# Editing a minibinder against pilus assembly protein CpaE

The target was pilus assembly protein CpaE, or possibly one domain of it.

Target sequence: MSEISRATAERLHAAGLVWRPEPGDRFVVRTDTDADDVFTVSDMVVERHDHPTGTILGFNGTTEWALDSVRLEDALWLPREDQLRELLGGAFRSLARSTTGLYQVLVEVPGRPEQVFDGDDAAEAYAQALLSLVRAATG

Starting binder: SGYYGKYNERNAPKVRAAGEHMLEIVERNGLATPEIRRLYDELMRAIDEDPGDYKRIMRAFNALFRAVEDALERAQ

A model of the two together, with the target as the first chain:
């Protein structure tokens, strides 16, 4: 699973990264003492459907979750690798893998020297680059 | 309001039970077809192979649900 650690996600959140949830996005519950559980934003809902020959349970696309849900403020987004890459936008220059297996992301913003950010995988390297950009943007 | 549905592998027993219930209903009413049984088997396989794979499980569940609902509606 290509996602960043909770610690990295917390740093992005604290720096001001905004999440607009979409089905399929991954997150942890911030108020849950079992911090190892990772959840997916779901548009499935289990609800009762009545028919003349019987009742069945079904899933429908809604933001209301009849059996299992979370408030946005209680969720910490774990961005996927592709989402992190997309958030770098026009600042992204390259992703490289060193001979020791370290992933390195090169970014360049107007008025600043190019910078390299490292990670044990591509998602973490993207996240380090993004953290730098978000911190610079929020001052 | 900012409530969002959440899924992980611990939700899989609820999805499995829903699939089992749907199969029971169609079998009880003589409406189980080879296609419905194939879709049921795919849902159970999806859950067994990776109960955390939301996209595969959602796709399999929705396919089964639509087929079962269609069969129940035609039987009226």
């Amino acid at each position: 699973m290509s996602e960043i650690s909770r610690a990295t996600a917390e740093r992005l959140h604290a720096a001001g990264l905004v999440w607009r949830p979409e089905p399929g996005d991954r997150f942890v519950v911030r108020t849950d003492t079992d911090a190892d559980d990772v959840f997916t934003v779901s548009d499935m809902v289990v609800e009762r459907h009545d028919h003349p020959t019987g009742t069945i349970l079904g899933f429908n696309g809604t933001t209301e979750w009849a059996l299992d849900s979370v408030r946005l403020e209680d969720a910490l987004w774990l961005p996927r690798e592709d989402q992190l890459r997309e958030l770098l936008g026009g600042a992204f220059r390259s992703l490289a893998r060193s001979t020791t297996g370290l992933y390195q992301v090169l970014v360049e913003v107007p008025g600043r020297p190019e910078q390299v950010f490292d990670g044990d995988d591509a998602a973490e390297a993207y996240a380090q680059a993004l953290l730098s950009l978000v911190r610079a943007a929020t001052g | 309001s900012g409530y969002y549905g959440k899924y992980n592998e611990r939700n899989a027993p609820k999805v499995r039970a829903a699939g089992e219930h749907m199969l029971e209903i169609v079998e009880r009413n003589g409406l189980a077809t080879p296609e419905i049984r194939r879709l049921y088997d795919e849902l159970m396989r999806a859950i067994d192979e990776d109960p955390g794979d939301y996209k595969r499980i959602m796709r399999a569940f929705n396919a089964l649900f639509r087929a079962v609902e269609d069969a129940l509606e035609r039987a009226q």

Binding was never measured, and every structure and outcome here came from a prediction model.

## The binder's helices and pairing strand

The first variant combined A18V, F65H and E69M, and it badly underperformed its parent, the starting design, in silico. Binder Phe65, on the third helix, had rested against target His49, Ile56, Leu57 and Gly58, whereas binder Glu69 only grazed the target and Ala18 had no steady contact. The variant had no reliable pose. A more polar ring may have suited that patch poorly, but the edits could not be separated.

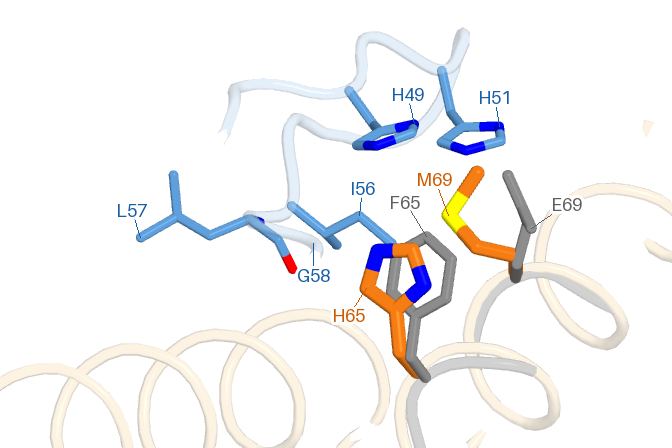
F65H and E69M on the parent's pose, with old side chains gray, new ones orange, and target residues including His49, His51 and Ile56 blue. The close-ups each come from a single predicted structure, whose polar contacts are dashed; the text follows the consensus of the predictions, so the two can differ.

Y3V with A18S also underperformed by a wide margin. Tyr3, on the binder strand that paired with the target, had lain against target Arg71, and the variant could not be placed confidently. Valine offers an arginine much less surface than a ring does, although the first-helix serine may have contributed.

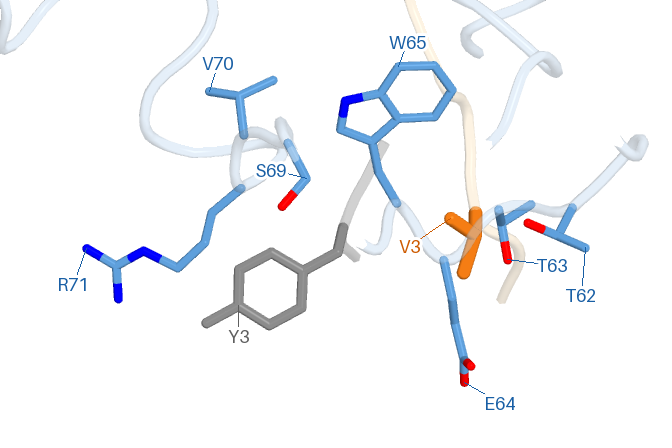
Y3V on the parent's pose, near target Ser69, Val70 and Arg71.

Y3S, Y7E and N29H together underperformed severely. Besides the packing of binder Tyr3, the parent had a backbone hydrogen bond from Tyr7 to target Thr40 and a bond from Asn29 to the backbone of target Thr53. No dependable complex emerged. Stripping two aromatic rings from one short strand was a plausible cause.

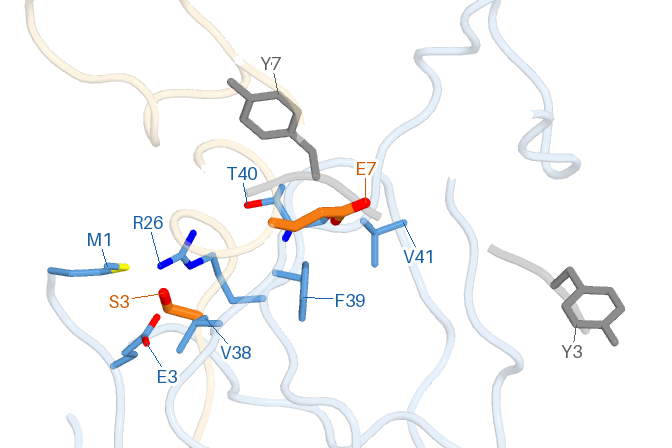
Y7E and Y3S on the parent's pose, with target Val38, Phe39, Thr40 and Val41.

The single edit Y54R greatly underperformed the parent. Binder Tyr54, on the third helix, had packed against target Thr40, Ser42 and Met44 while hydrogen bonding to both the backbone and side chain of Asp43. Arginine might seem a natural partner for that aspartate, yet it gave no convincing pose, suggesting that the site preferred a flat ring with a polar tip.

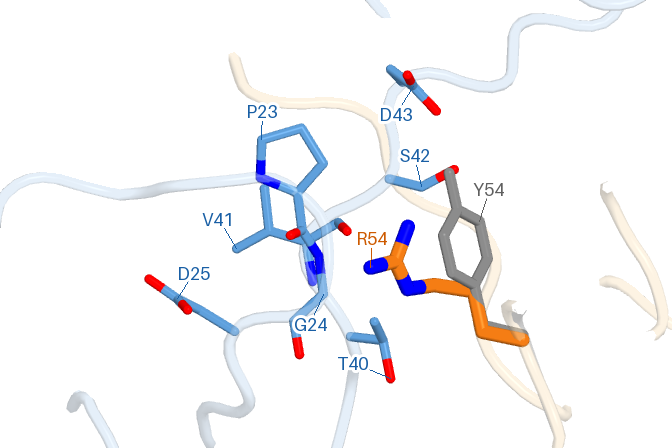
Y54R on the parent's pose, among target Gly24, Thr40, Ser42 and Asp43.

A variant carrying G5T, N8M and N62T underperformed heavily in silico. Binder Gly5 had paired with the backbone of target Ser42, and binder Asn8, in the following loop, had leaned on target Phe39. Binder Asn62 had no steady partner. With the new pose unresolved, no one edit could be blamed.

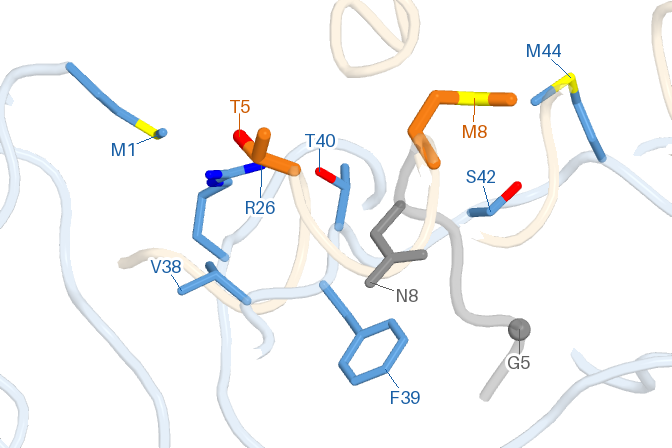
G5T and N8M on the parent's pose, near target Phe39, Ser42 and Met44.

K6Y, made alone, underperformed sharply. Binder Lys6 had run along target Phe27, Phe39, Asp68, Ser69 and Val70, holding Asp68 through both a backbone hydrogen bond and a salt bridge. Tyrosine left the placement uncertain, probably because it could reproduce neither the flexible aliphatic stem nor the charged end.

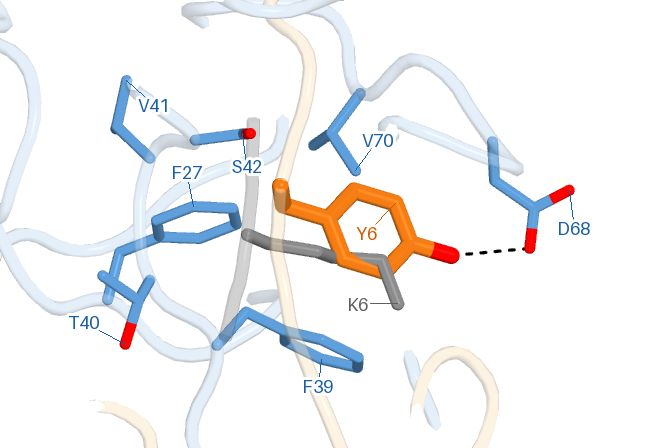
K6Y among target Phe27, Phe39, Asp68 and Val70.

With F65M, the design plainly underperformed. Methionine kept the position hydrophobic, but no trustworthy pose replaced the one in which the ring met target His49 and Ile56 through Gly58. In this parent, the ring's shape seemed to matter as well as its greasiness.

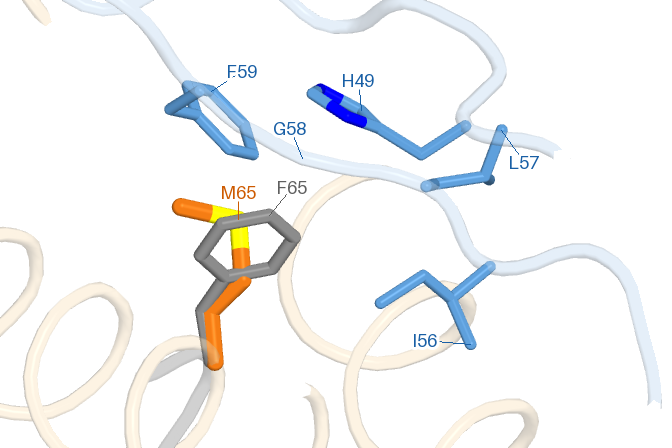
F65M on the parent's pose, facing target His49, Ile56, Leu57 and Gly58.

## The amino terminus and the strand's neighbours

G2P outperformed the starting design in silico and became the parent. Binder Gly2 had offered target Leu72 only a backbone hydrogen bond. Proline kept that bond and added packing against the same leucine, and it may also have stiffened the loop leading into the strand.

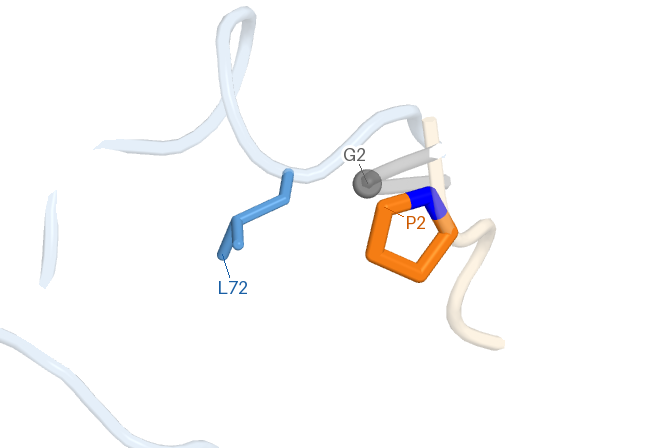
G2P beside target Leu72.

G5V with N62L underperformed this parent by a large margin. Binder Asn62 had by now settled against target Met44 and Val45, bonding to the Val45 backbone, while binder Gly5 still paired with target Ser42. The variant lacked a reliable pose. Either losing the amide or crowding the strand with a beta-branched side chain could have been responsible.

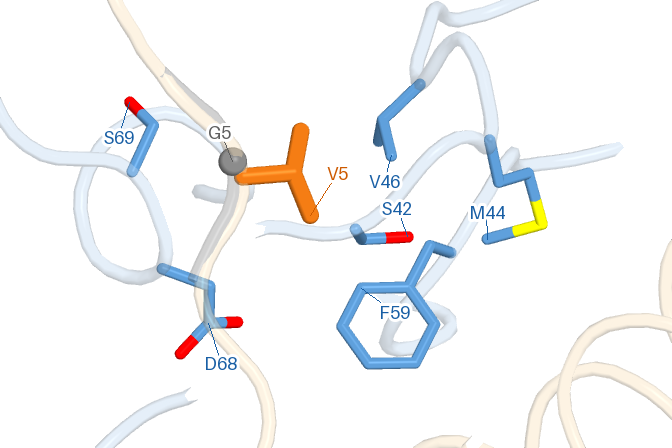
G5V with target Ser42, Met44, Val46 and Asp68.

G5L with M58S outperformed the parent, and both edits were kept. Binder Leu5 preserved the backbone bond to target Ser42 and reached Val45, while the smaller binder Ser58 retained target Met44 but gave up Asp43. Elsewhere, binder Tyr54 gained target Gly24, and binder Asn62 bonded to target Asp43. Binder Met22 and Phe65 left target Ile56, and binder Gln76 lost a bond to target His51. The helices appeared to have shifted, so the gain may not have been purely local.

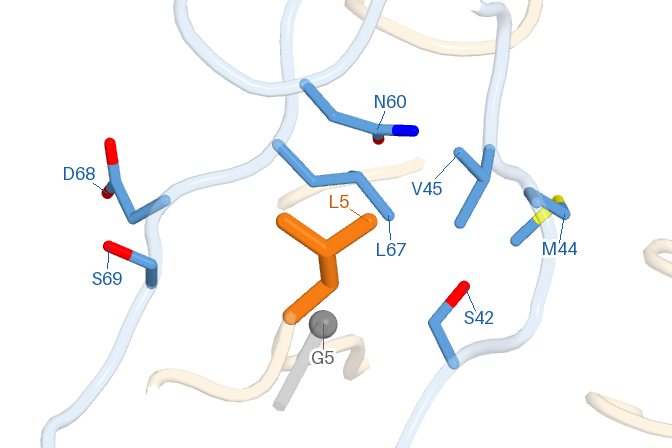
G5L near target Ser42, Val45 and Asn60.

The pair N8V and H21I underperformed markedly. In the parent, binder Asn8 touched target Phe39, and binder His21, on the first helix, lay against target Trp65. Both edits put branched aliphatic groups where planar, polar ones had met aromatic rings, which may explain why no firm pose was found.

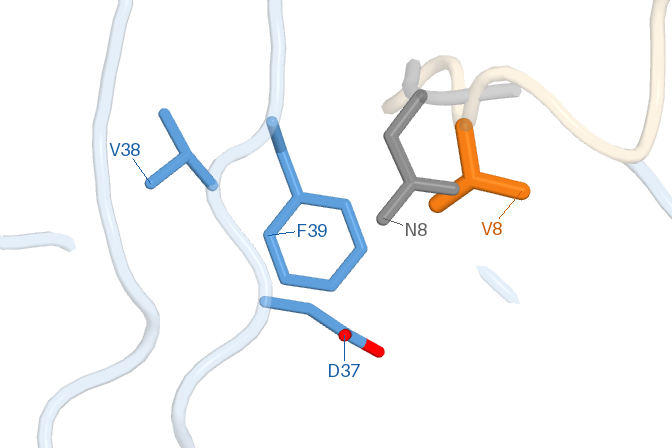
N8V near target Asp37, Val38 and Phe39.

Combining Y3P and Y7F gave a variant that underperformed badly in silico. Binder Tyr3 had covered target Ser69 and Arg71, and binder Tyr7 had packed against target Met44 alongside its backbone bond. The docking became uncertain. Proline lacks an amide hydrogen and often disrupts strands, but its effect was not isolated.

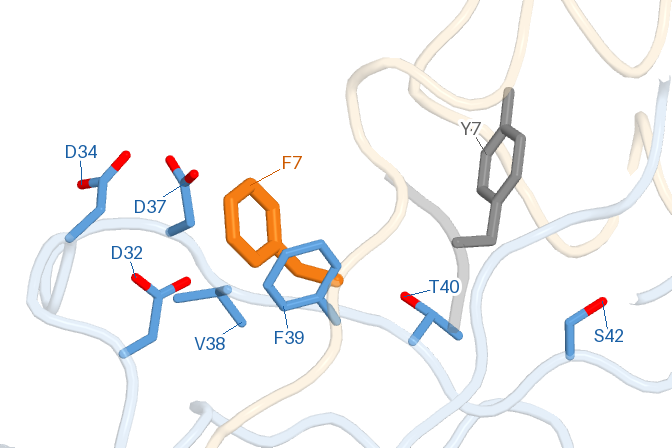
Y7F on the parent's pose, with target Phe39, Thr40 and Ser42.

P2E with Y7Q likewise underperformed severely. These edits removed the proline ring that met target Leu72 and the aromatic ring that met target Met44, and the model could not settle on a complex. Flexible polar side chains were probably poor substitutes at these hydrophobic contacts.

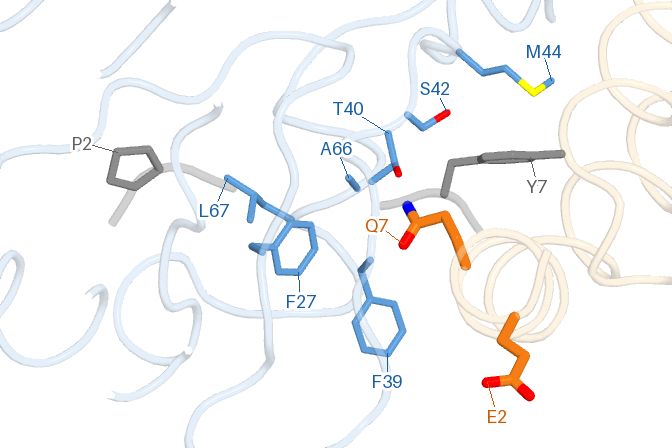
Y7Q and P2E, with target Phe39, Thr40, Ser42 and Met44.

Y7F on its own greatly underperformed, so it could have accounted for the earlier result with Y3P. Only a hydroxyl was removed, yet confidence in the pose vanished. The contacts did not explain this, since phenylalanine should still allow a backbone bond to target Thr40 and packing against Met44.

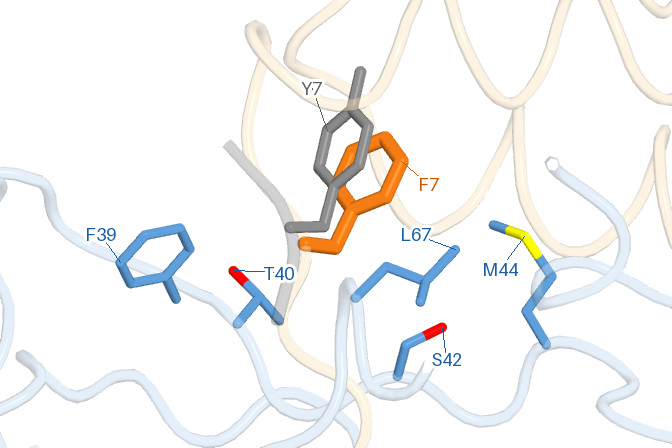
Y7F near target Thr40, Met44 and Leu67.

## The helical face and the strand's flanks

L5G with E69Y performed about level with the parent and was not kept. Binder Gly5 held the bond to target Ser42 but lost Val45, and binder Lys6 picked up target Ser69. On the third helix, Tyr69 exchanged glutamate's hydrogen bond to target His49 for packing against His49 and Ile56. A loss and a gain may have cancelled, or both may have mattered little.

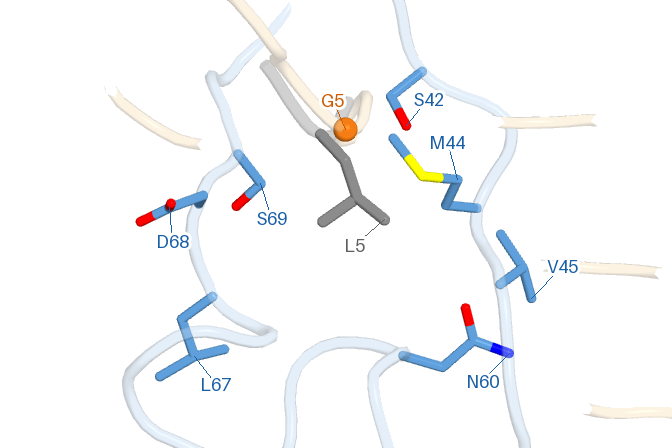
L5G near target Ser42, Val45 and Asn60.

I25M made no appreciable difference in silico, and the parent stood. Binder Ile25, on the first helix, had only brushed target Leu57. Methionine lay against target Thr55 instead, and binder Gln76 regained its bond to target His51, but these contacts apparently added little.

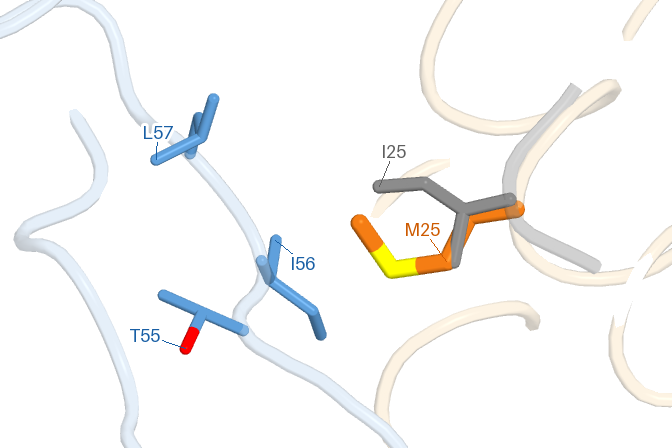
I25M beside target Thr55, Ile56 and Leu57.

Together, N11E and E69M outperformed the parent and were carried forward. Binder Glu11 kept asparagine's contact with target Leu67, though it brought a like charge close to target Asp68. Binder Met69 traded the hydrogen bond to target His49 for packing against His49 and Ile56. That packing looked the likelier benefit, but neither edit was tested alone.

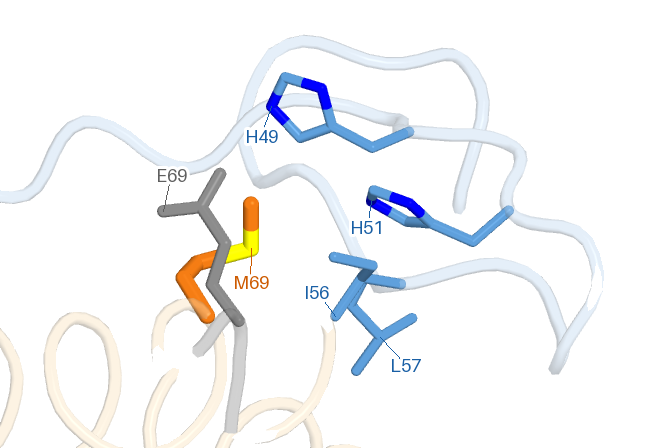
E69M with target His49, His51, Ile56 and Leu57.

The variant with Y3L, L39R and F65S outperformed its parent in silico, and all three edits were retained. Binder Leu3 kept target Arg71 but lost Ser69, and binder position 39, on the second helix, had no steady contact before or after. Binder Ser65 only skimmed target Val45 and Val46, while binder Met22 gained Val46. Phe65 had by then been packing against that valine alone, which may be why it had become dispensable. The contacts did not reveal which edit produced the gain.

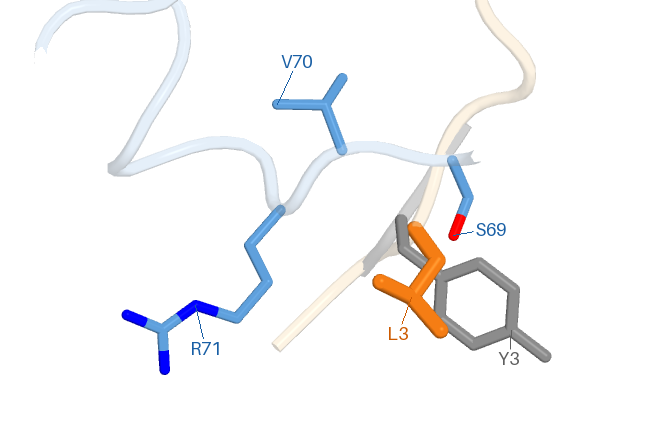
Y3L beside target Ser69, Val70 and Arg71.

## The whole interface

That variant was the best overall. It far outperformed the start in silico, had a confidently predicted interface, and carried G2P, Y3L, G5L, N11E, L39R, M58S, F65S and E69M.

Final binder: SPLYLKYNEREAPKVRAAGEHMLEIVERNGLATPEIRRRYDELMRAIDEDPGDYKRISRAFNALSRAVMDALERAQ

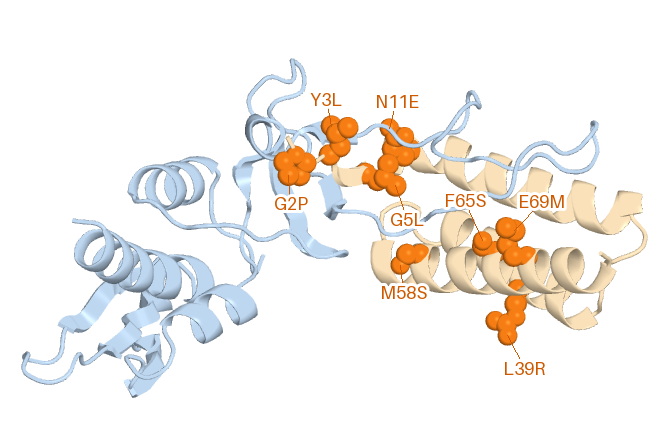
The final complex, with the target pale blue, the binder pale orange and side chains that differ from the start as orange spheres.

The predictions favored a binder whose residues 2 to 7 paired, backbone to backbone, with target Thr40 and Ser42 on one side and Asp68, Val70 and Leu72 on the other. Along that stretch they preferred proline at position 2 against target Leu72, lysine at 6 across target Phe27 and Phe39, and tyrosine, hydroxyl included, at 7. Leucine was accommodated at binder positions 3 and 5, though only tested alongside other edits.

On the helices, the models favored binder Tyr54 for combined packing and hydrogen bonding around target Asp43. Hydrophobic side chains filled out the final face, with binder Phe61 on target Met44, Val46 and Phe59, and binder Met69 now on target Arg48 and Leu57. Binder His21 lay against target Trp65, and binder Asn62 bonded to target Asp43.

The clearest edits to avoid were K6Y, Y7F and Y54R. Beta-branched residues at binder positions 3, 5 and 8 appeared only in variants that underperformed, although always with accompanying edits. Phe65 was favored in the starting pose but was replaceable later, so its predicted value seemed to depend on how the rest of the binder sat.